# Side-chain swaps in a nanobody against an Asgard Ssb-like OB fold protein

The surface this nanobody covered was a largely hydrophobic patch of strands and loops, next to a helical stretch bearing charged side chains. It belonged to an Ssb-like (single-stranded DNA binding) OB fold domain-containing protein from the Asgard group. All structures and outcomes here were computed, and no affinity was measured.

Target sequence: MPTNICDIQPNTNVDIKARVLMMQPPRTVRSKQGSPLQVAEAILGDSTGRIPLTLWQKQIYLVKVGNVVEITSAYASSFQGITRITLGRTGRLKVIEDPEFPTLHDLLQEIREEDDD

Starting nanobody: QVQLQESGGGLVQAGGSLRLSCKASGITLSDYMVTWYRQAPGKERELVALIDPGGSEYTVDSVKGRFTISRDNVQNTVYLEMNNLKPEDTAVYYCNAYNFSTGADYWGQGTQVTVSS

In silico complex, binder last:
């Protein structure tokens, strides 16, 4: 059973089903050895919340906005008070078709309603 | 002052084409999720297409293959290219720019598209 995004706890491995709501542009960072690495952040959402997913290298190109993804064994961590997930060594991501999953429009609408002053 | 200005609407016969433009001032559109919505008389506003900061594009099934969204960062403009137009596409088309990080949410005034049979 996938974990609801609102229930994800840092320092755990989680299984989730979510829609990709937004992709940030890839950027280059350096490893401790000086090697260039590509990293990008995606925002995932379900009916309970949103969570950043950090994607490295070829992982960046596994998804696009609007995809529904099943992720197994993603690692959740906390950085500067924000819970986020990454695939790590154990995580697997699969793009699926799920007509019953909340639409991109509905999920984006929920975010706007939460951001109202 | 932030402004989004839509242009390119008009009257066209079925099977024709139009290109809508959403030009921004006061913000850099490439930092925003930019969405085209449309609203026909007596209907709810609906999402048509979007492009995110990462350049990922999404188009709803009803216009897939006919409508294309794109972005020109130099011109600070997002386009909606509409081909093979149908009377069902008749609506006011709105440009929206939304920033996930800040919650900033800007709308244009809309441009009328009318497709005659």
């Amino acid at each position: 059973m996938p974990t609801n995004i609102c229930d994800i706890q840092p320092n755990t491995n989680v299984d989730i089903k979510a829609r990709v709501l937004m992709m940030q542009p890839p950027r280059t960072v350096r490893s401790k050895q000086g090697s260039p690495l590509q990293v990008a952040e995606a925002i995932l959402g379900d009916s309970t919340g949103r969570i950043p997913l950090t994607l490295w290298q070829k992982q960046i190109y596994l998804v696009k906005v609007g995809n529904v993804v099943e992720i197994t064994s993603a690692y959740a961590s906390s950085f500067q008070g924000i819970t986020r997930i990454t695939l790590g060594r154990t995580g697997r991501l699969k793009v699926i078709e799920d007509p019953e999953f909340p639409t991109l429009h509905d999920l984006l609408q929920e975010i706007r309603e939460e951001d109202d002053d | 002052q932030v402004q989004l200005q839509e242009s390119g609407g008009g009257l066209v016969q079925a099977g024709g084409s139009l290109r809508l433009s959403c030009k921004a001032s006061g913000i850099t559109l490439s930092d925003y999720m930019v969405t085209w919505y449309r609203q026909a008389p007596g209907k709810e506003r609906e999402l048509v297409a979007l492009i995110d900061p990462g350049g990922s594009e999404y188009t709803v099934d009803s216009v897939k293959g006919r409508f294309t969204i794109s972005r020109d960062n130099v011109q600070n403009t997002v386009y909606l290219e509409m081909n093979n137009l149908k009377p069902e596409d008749t609506a006011v088309y709105y440009c929206n720019a939304y920033n996930f990080s800040t919650g900033a949410d800007y709308w244009g005034q809309g441009t009328q598209v009318t497709v005659s049979s």

Numbering runs sequentially along each chain, without an antibody scheme. In the starting model, the binder's CDR2 lay along target Met22, Met23, Lys64 and Val65. CDR3 reached from target Leu21 and Ile43 to helical Ile111, Arg112 and Asp115, while the framework met target His105. Each round applied swaps to the binder, starting from the best design so far.

## Round 1: aspartate in place of Gly54

The predicted verdict on aspartate in place of Gly54 was a large loss. This CDR2 glycine had made a backbone-to-backbone hydrogen bond with target Met23, and the variant could not be placed with confidence. Glycine permits close approaches and unusual backbone angles, either of which aspartate may have hindered.

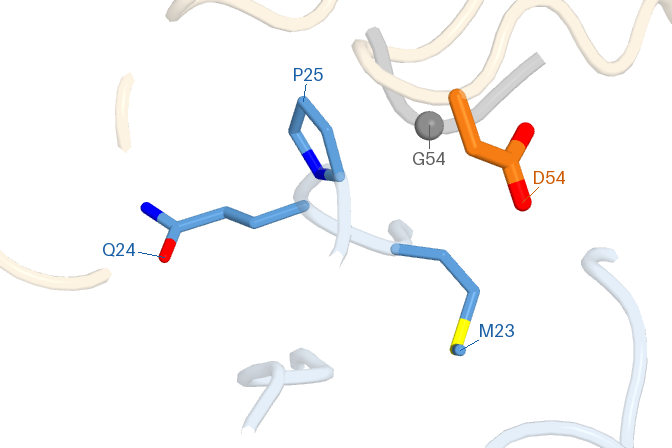
Aspartate in place of Gly54 near target Met23, Gln24 and Pro25, with the old side chain gray, the new one orange and target residues blue. The close-ups each come from a single predicted structure, whose polar contacts are dashed; the text follows the consensus of the predictions, so the two can differ.

## Round 2: asparagine in place of Ser56

The model suggested that asparagine in place of Ser56 severely hindered recognition. The CDR2 serine had rested against target Met23 and Val65 and hydrogen-bonded to the Val65 backbone. No reliable complex emerged, but the amide may have been unable to reproduce that bond's geometry.

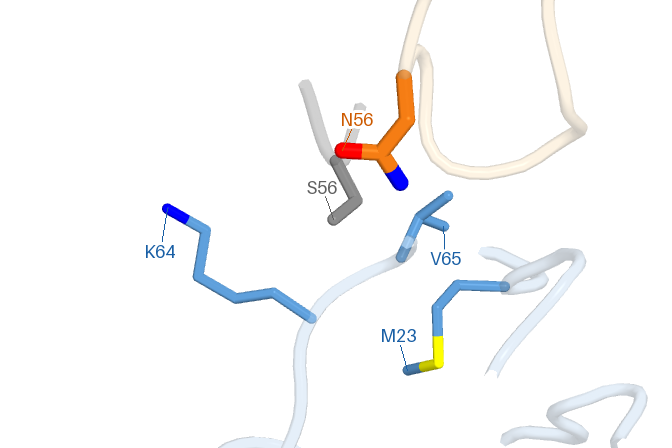
Asparagine in place of Ser56, beside target Met23, Lys64 and Val65.

## Round 3: valine in place of Ser56

With valine in place of Ser56, engagement was expected to be badly impaired. Again the binding arrangement was uncertain. Valine might seem suited to target Met23 and Val65, but its side chain cannot hydrogen-bond to a backbone as serine's did.

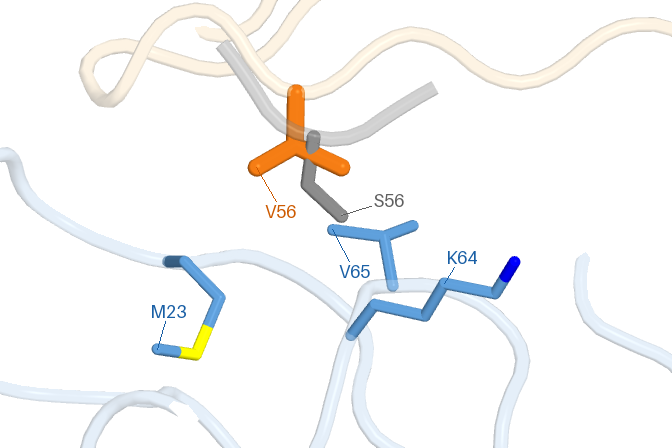
Valine in place of Ser56, beside target Met23, Lys64 and Val65.

## Round 4: arginine in place of Ser56, valine in place of Asn96

With arginine in place of Ser56 and valine in place of Asn96, the predicted complex weakened sharply. The first swap brought a positive charge near target Lys64, and the second removed the CDR3 amide that had hydrogen-bonded to target Arg112. No trustworthy pose resulted, and either swap could have been responsible.

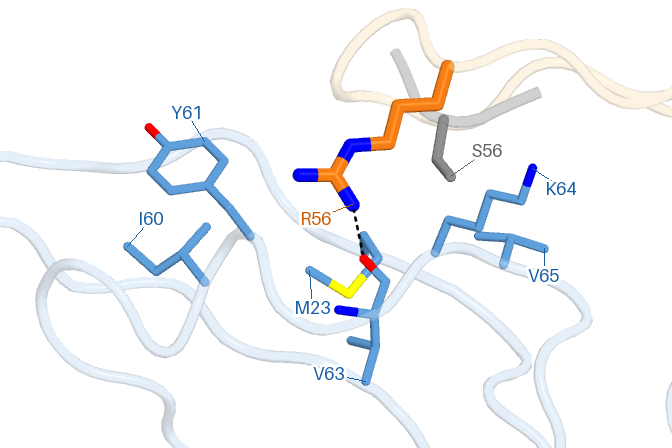
Arginine in place of Ser56, with target Met23, Ile60, Tyr61, Val63, Lys64 and Val65.

## Round 5: threonine in place of Ser56

Versus the best design so far, still the starting one, threonine in place of Ser56 was predicted to bind far worse. It touched target Lys64 and Val65 but lost both Met23 and the hydrogen bond to the Val65 backbone. Keeping a hydroxyl was not enough, perhaps because the added methyl turned it away from its partner.

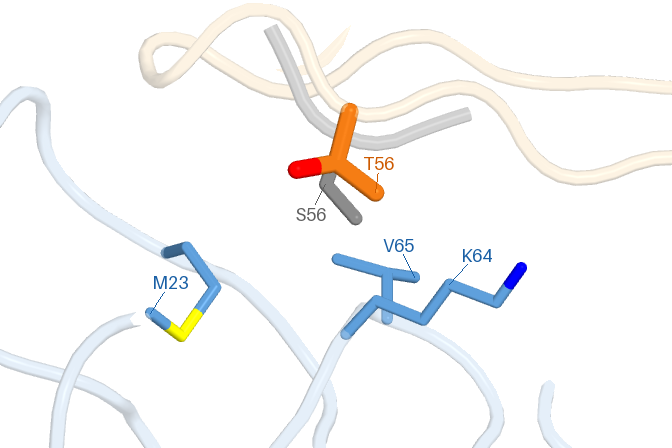
Threonine in place of Ser56, beside target Met23, Lys64 and Val65.

## Round 6: phenylalanine in place of Ser101

Relative to the starting design, phenylalanine in place of Ser101 probably bound better, according to the model, and was carried forward. The CDR3 serine had made no consistent contact, whereas the ring settled against target Met22, Gln24 and Ile43, plausibly covering unused hydrophobic surface. Neighboring binder Phe100 traded target Leu108 for Arg50, and binder Tyr37 lost target His105.

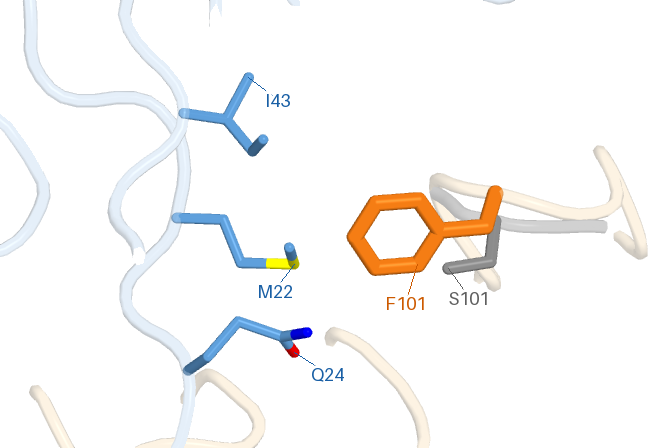
Phenylalanine in place of Ser101, with target Met22, Gln24 and Ile43.

## Round 7: aspartate in place of Ser56, tyrosine in place of Phe100

The computed result for aspartate in place of Ser56 with tyrosine in place of Phe100 was a large loss. The aspartate touched target Lys64 and Val65 but lacked serine's hydrogen bond, and binder Glu57 lost its backbone bond to Lys64. In CDR3, the tyrosine kept most of phenylalanine's partners but left target Leu21. Both loops were disturbed, so the blame could not be divided.

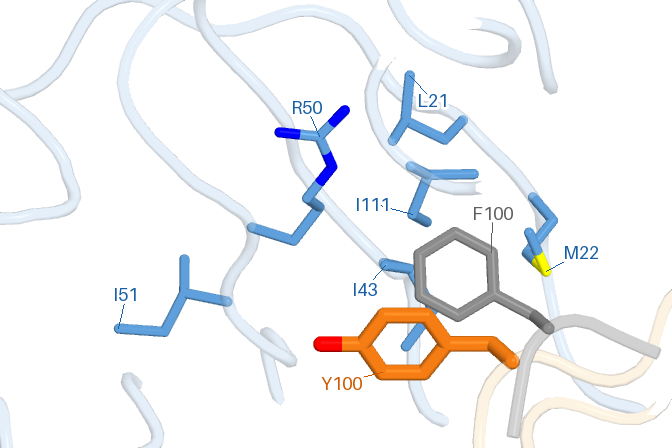
Tyrosine in place of Phe100, with target Leu21, Met22, Ile43, Arg50, Ile51 and Ile111.

## Round 8: isoleucine in place of Ser56, tyrosine in place of Phe100

Modelling indicated that isoleucine in place of Ser56 with tyrosine in place of Phe100 greatly hampered recognition. The pair removed the hydroxyl bonded to target Val65 and added one near hydrophobic target Leu21 and Ile43. Both were plausible liabilities, but there was no dependable structure to inspect.

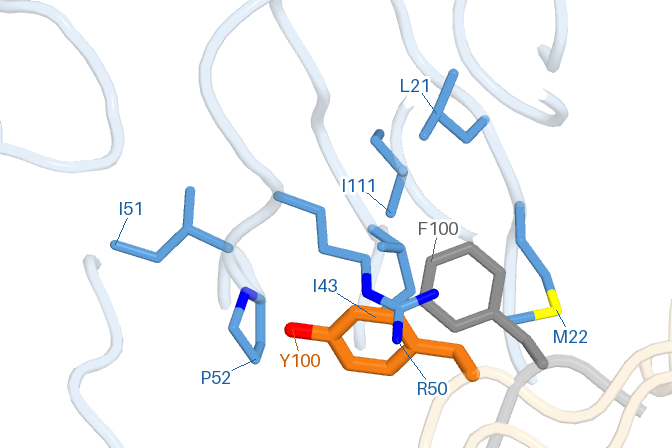
Tyrosine in place of Phe100, with target Leu21, Met22, Ile43, Arg50, Ile51, Pro52 and Ile111.

## Round 9: asparagine in place of Met33

Once the binder took on asparagine in place of Met33, its predicted engagement was enhanced, and the swap was kept. The CDR1 methionine had leaned on target Met22 and Leu108. Asparagine held on to Met22 and hydrogen-bonded to the backbone of target Leu21. Even hydrophobic patches expose polar backbone, and satisfying it may have explained the gain, though contacts shifted elsewhere too.

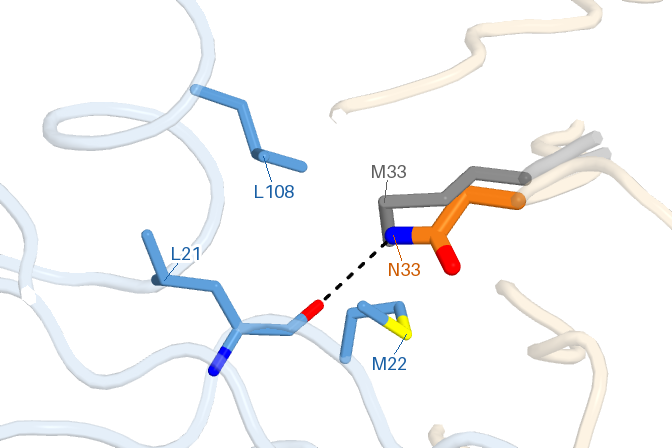
Asparagine in place of Met33, with target Leu21, Met22 and Leu108.

## Round 10: glutamine in place of Ser56

With glutamine in place of Ser56, the modelled complex held about as well as before, and serine stayed. Glutamine preserved the hydrogen bond to the target's Val65 backbone while also touching Met23 and Lys64. Although the background now included Asn33 and Phe101, this suggested that reaching the backbone mattered more than being small.

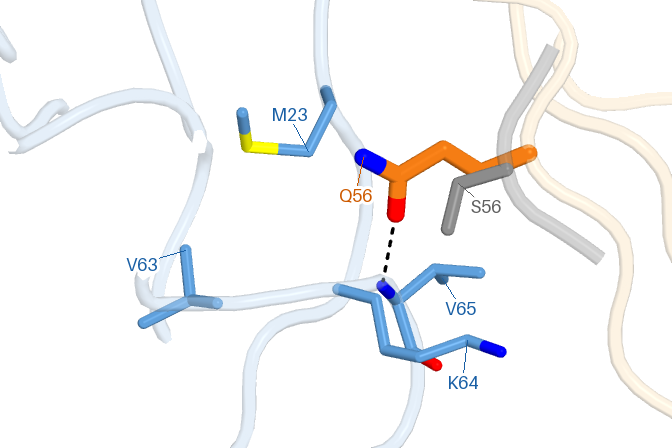
Glutamine in place of Ser56, with target Met23, Val63, Lys64 and Val65.

## Round 11: proline in place of Ser56

Against the best design so far, proline in place of Ser56 was computed to bind far worse, with no convincing placement on the target. Proline cannot donate a hydrogen bond to target Val65, and its ring may also have distorted CDR2.

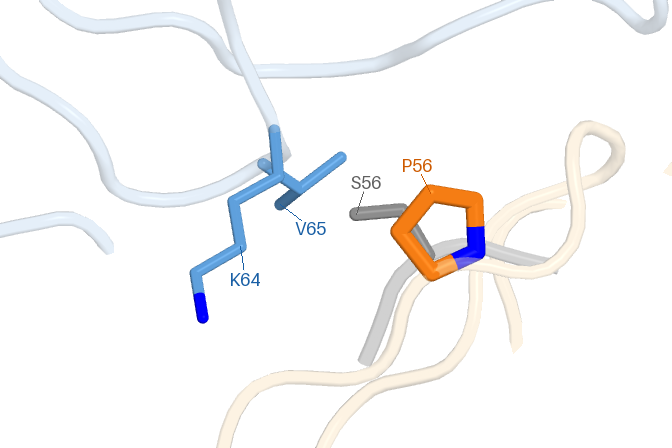
Proline in place of Ser56, beside target Lys64 and Val65.

## Round 12: asparagine in place of Asp52

Compared with the best design so far, asparagine in place of Asp52 likely bound far worse in the model. The CDR2 aspartate had contacted target Met22, Met23 and Val65 and hydrogen-bonded to the Met23 backbone. Asparagine merely rested on Met23. Despite its similar shape, it exchanges an acceptor oxygen for a donor nitrogen, which may have cost the bond.

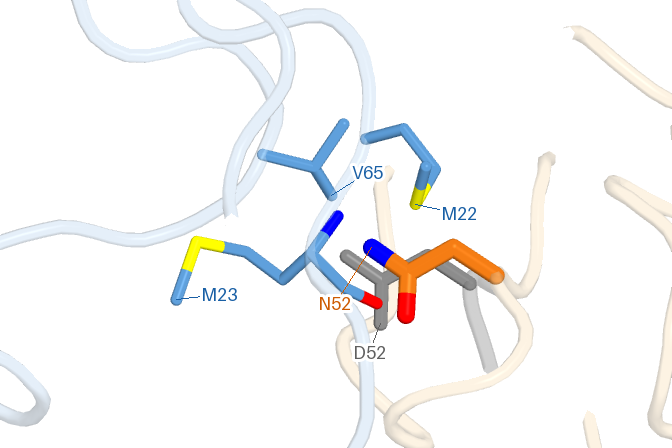
Asparagine in place of Asp52, with target Met22, Met23 and Val65.

## Round 13: serine in place of Asp52, threonine in place of Glu57

The predicted call for serine in place of Asp52 with threonine in place of Glu57 was a gain, and both were carried forward. Serine gave up target Met22 and Val65 but kept the bond to the Met23 backbone. Threonine retained the main-chain bond to target Lys64, and binder Ser56 regained contact with Met23. Shedding negative charge while keeping these bonds may have helped, but neither swap was tested alone.

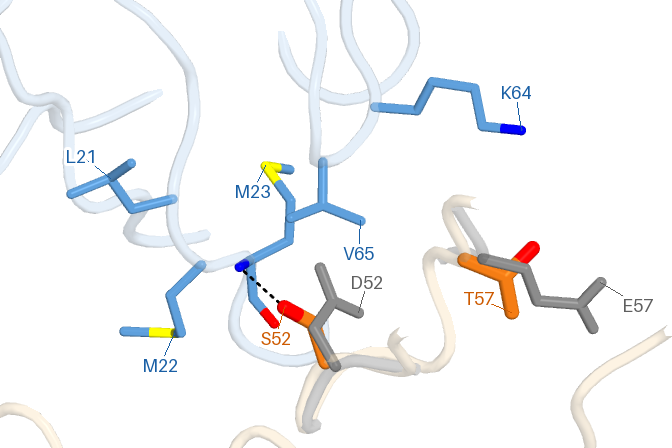
Serine in place of Asp52 and threonine in place of Glu57, with target Leu21, Met22, Met23, Lys64 and Val65.

## Round 14: glutamine in place of Phe101

The model suggested that glutamine in place of Phe101 left recognition essentially unchanged, so phenylalanine remained. The ring had covered target Met22, Gln24 and Ile43, while glutamine only grazed Gln24. The contacts did not explain the tie, which cautioned against treating the ring as essential.

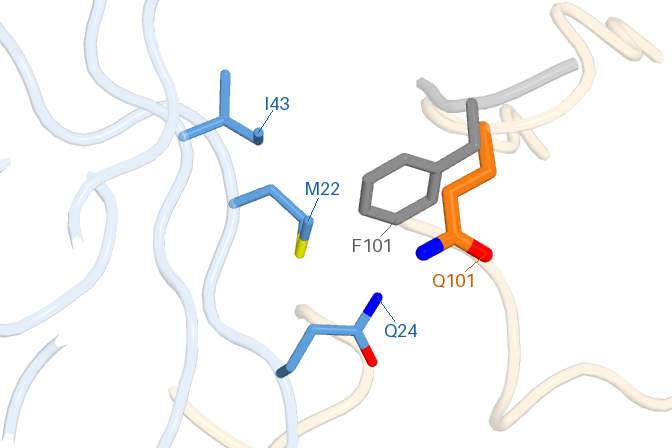
Glutamine in place of Phe101, with target Met22, Gln24 and Ile43.

## Round 15: tyrosine in place of Phe100

With tyrosine in place of Phe100 as the only swap, engagement was expected to be impaired. The ring kept target Ile43, Arg50 and Ile111 but lost Leu21, Met22 and Leu108. Accommodating the hydroxyl probably drew it away from those hydrophobic side chains. The drop was milder than in rounds 7 and 8, hinting that the position 56 swaps had contributed there.

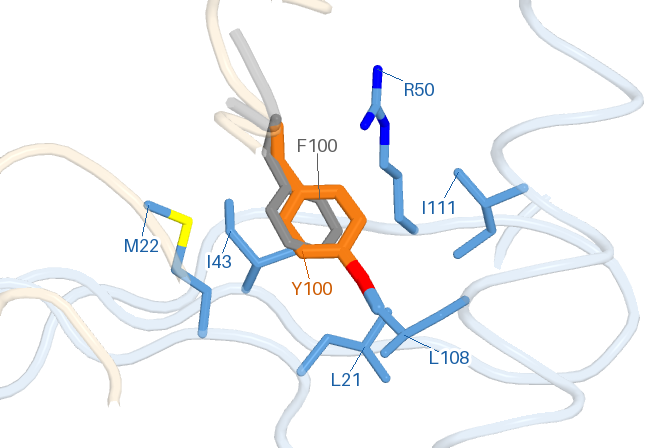
Tyrosine in place of Phe100, with target Leu21, Met22, Ile43, Arg50, Leu108 and Ile111.

## Round 16: tryptophan in place of Leu50

Owing to tryptophan in place of Leu50, the computed complex weakened greatly and no longer had a well-defined arrangement. The CDR2 leucine had sat against target Val65. The much larger indole probably did not fit there.

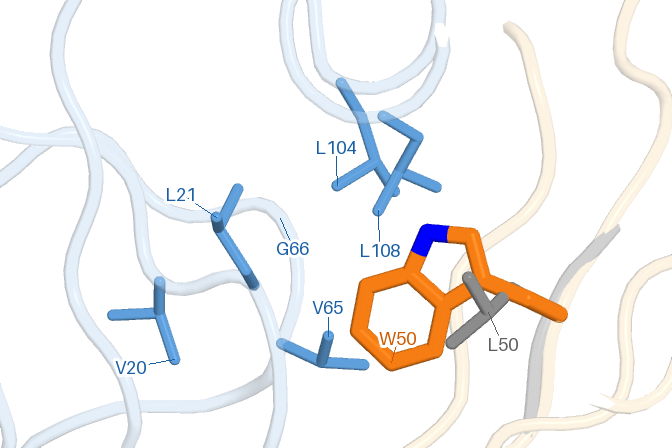
Tryptophan in place of Leu50, laid onto the earlier design's pose, with target Val20, Leu21, Val65, Gly66, Leu104 and Leu108.

## Round 17: methionine in place of Gly54

Versus the best design so far, methionine in place of Gly54 was predicted to bind worse. It kept the backbone bond to target Met23 and spread over Met23, Gln24, Pro25, Pro26, Ile60 and Tyr61. However, binder Thr57 lost its bond to target Lys64, and binder Tyr98 left target Ile111. Together with the aspartate result, this suggested that a side chain here disturbed the loop's fit, whatever surface it added.

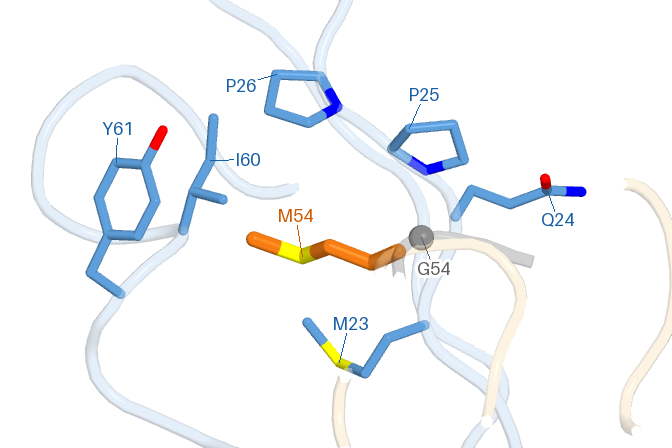
Methionine in place of Gly54, with target Met23, Gln24, Pro25, Pro26, Ile60 and Tyr61.

## Round 18: glutamate in place of Asp105

By prediction, glutamate in place of Asp105 probably bound about the same as the best design so far, and was not adopted. Either acid in CDR3 formed a salt bridge with target Arg112. With glutamate, binder Asn96 lost its bond to that arginine and binder Phe101 left target Ile43, at no evident cost.

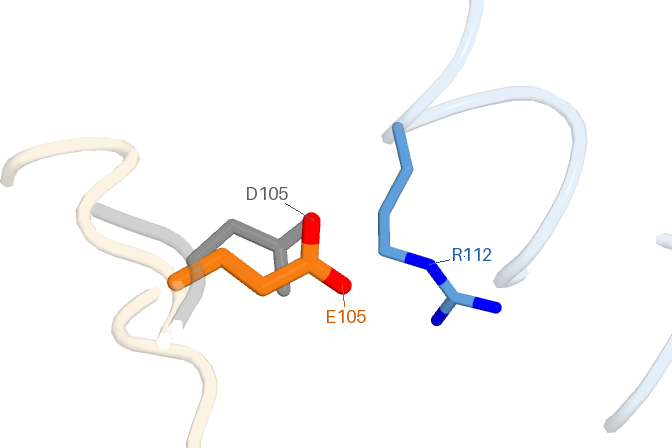
Glutamate in place of Asp105, with target Arg112.

## The final design

The best design overall came from round 13 and carried Asn33, Ser52, Thr57 and Phe101. It was predicted to bind far better than the start, with a confidently modelled interface.

Final nanobody: QVQLQESGGGLVQAGGSLRLSCKASGITLSDYNVTWYRQAPGKERELVALISPGGSTYTVDSVKGRFTISRDNVQNTVYLEMNNLKPEDTAVYYCNAYNFFTGADYWGQGTQVTVSS

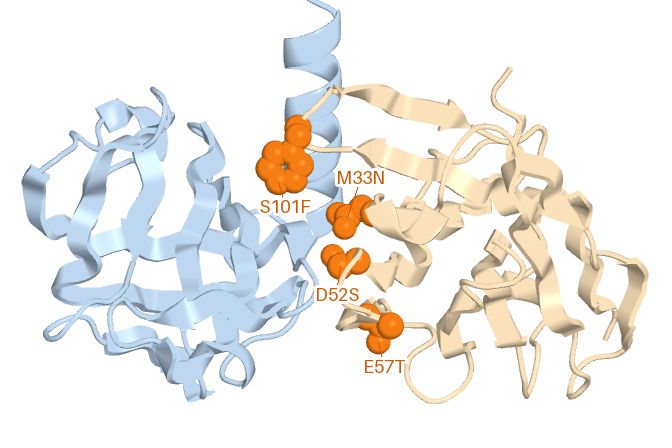
The whole final complex, with the target pale blue, the binder pale orange and side chains that differ from the start as orange spheres.

## What this target wanted from a binder

The predictions favored precise hydrogen bonds to the target's backbone. Binder Asn33 reached target Leu21, Ser52 and Gly54 held Met23, Thr57 met Lys64, and Ser56 bonded to Val65. Glycine was preferred at binder position 54, and at position 56 only glutamine matched serine.

Among the binder's hydrophobic positions, the models favored phenylalanine at 100, against target Leu21, Met22, Ile43, Leu108 and Ile111, and leucine at 50, against target Val65. At binder position 101, phenylalanine beat serine, but glutamine later did as well. Either acid at binder position 105 suited target Arg112. Binder Tyr37, Leu47, Tyr58 and Tyr98 also contacted the helical region but were never varied.

The predictions argued against bulk at binder positions 50 and 54, a ring hydroxyl at 100, and even conservative swaps at 52 or 56 that gave up a hydrogen bond to the target's backbone.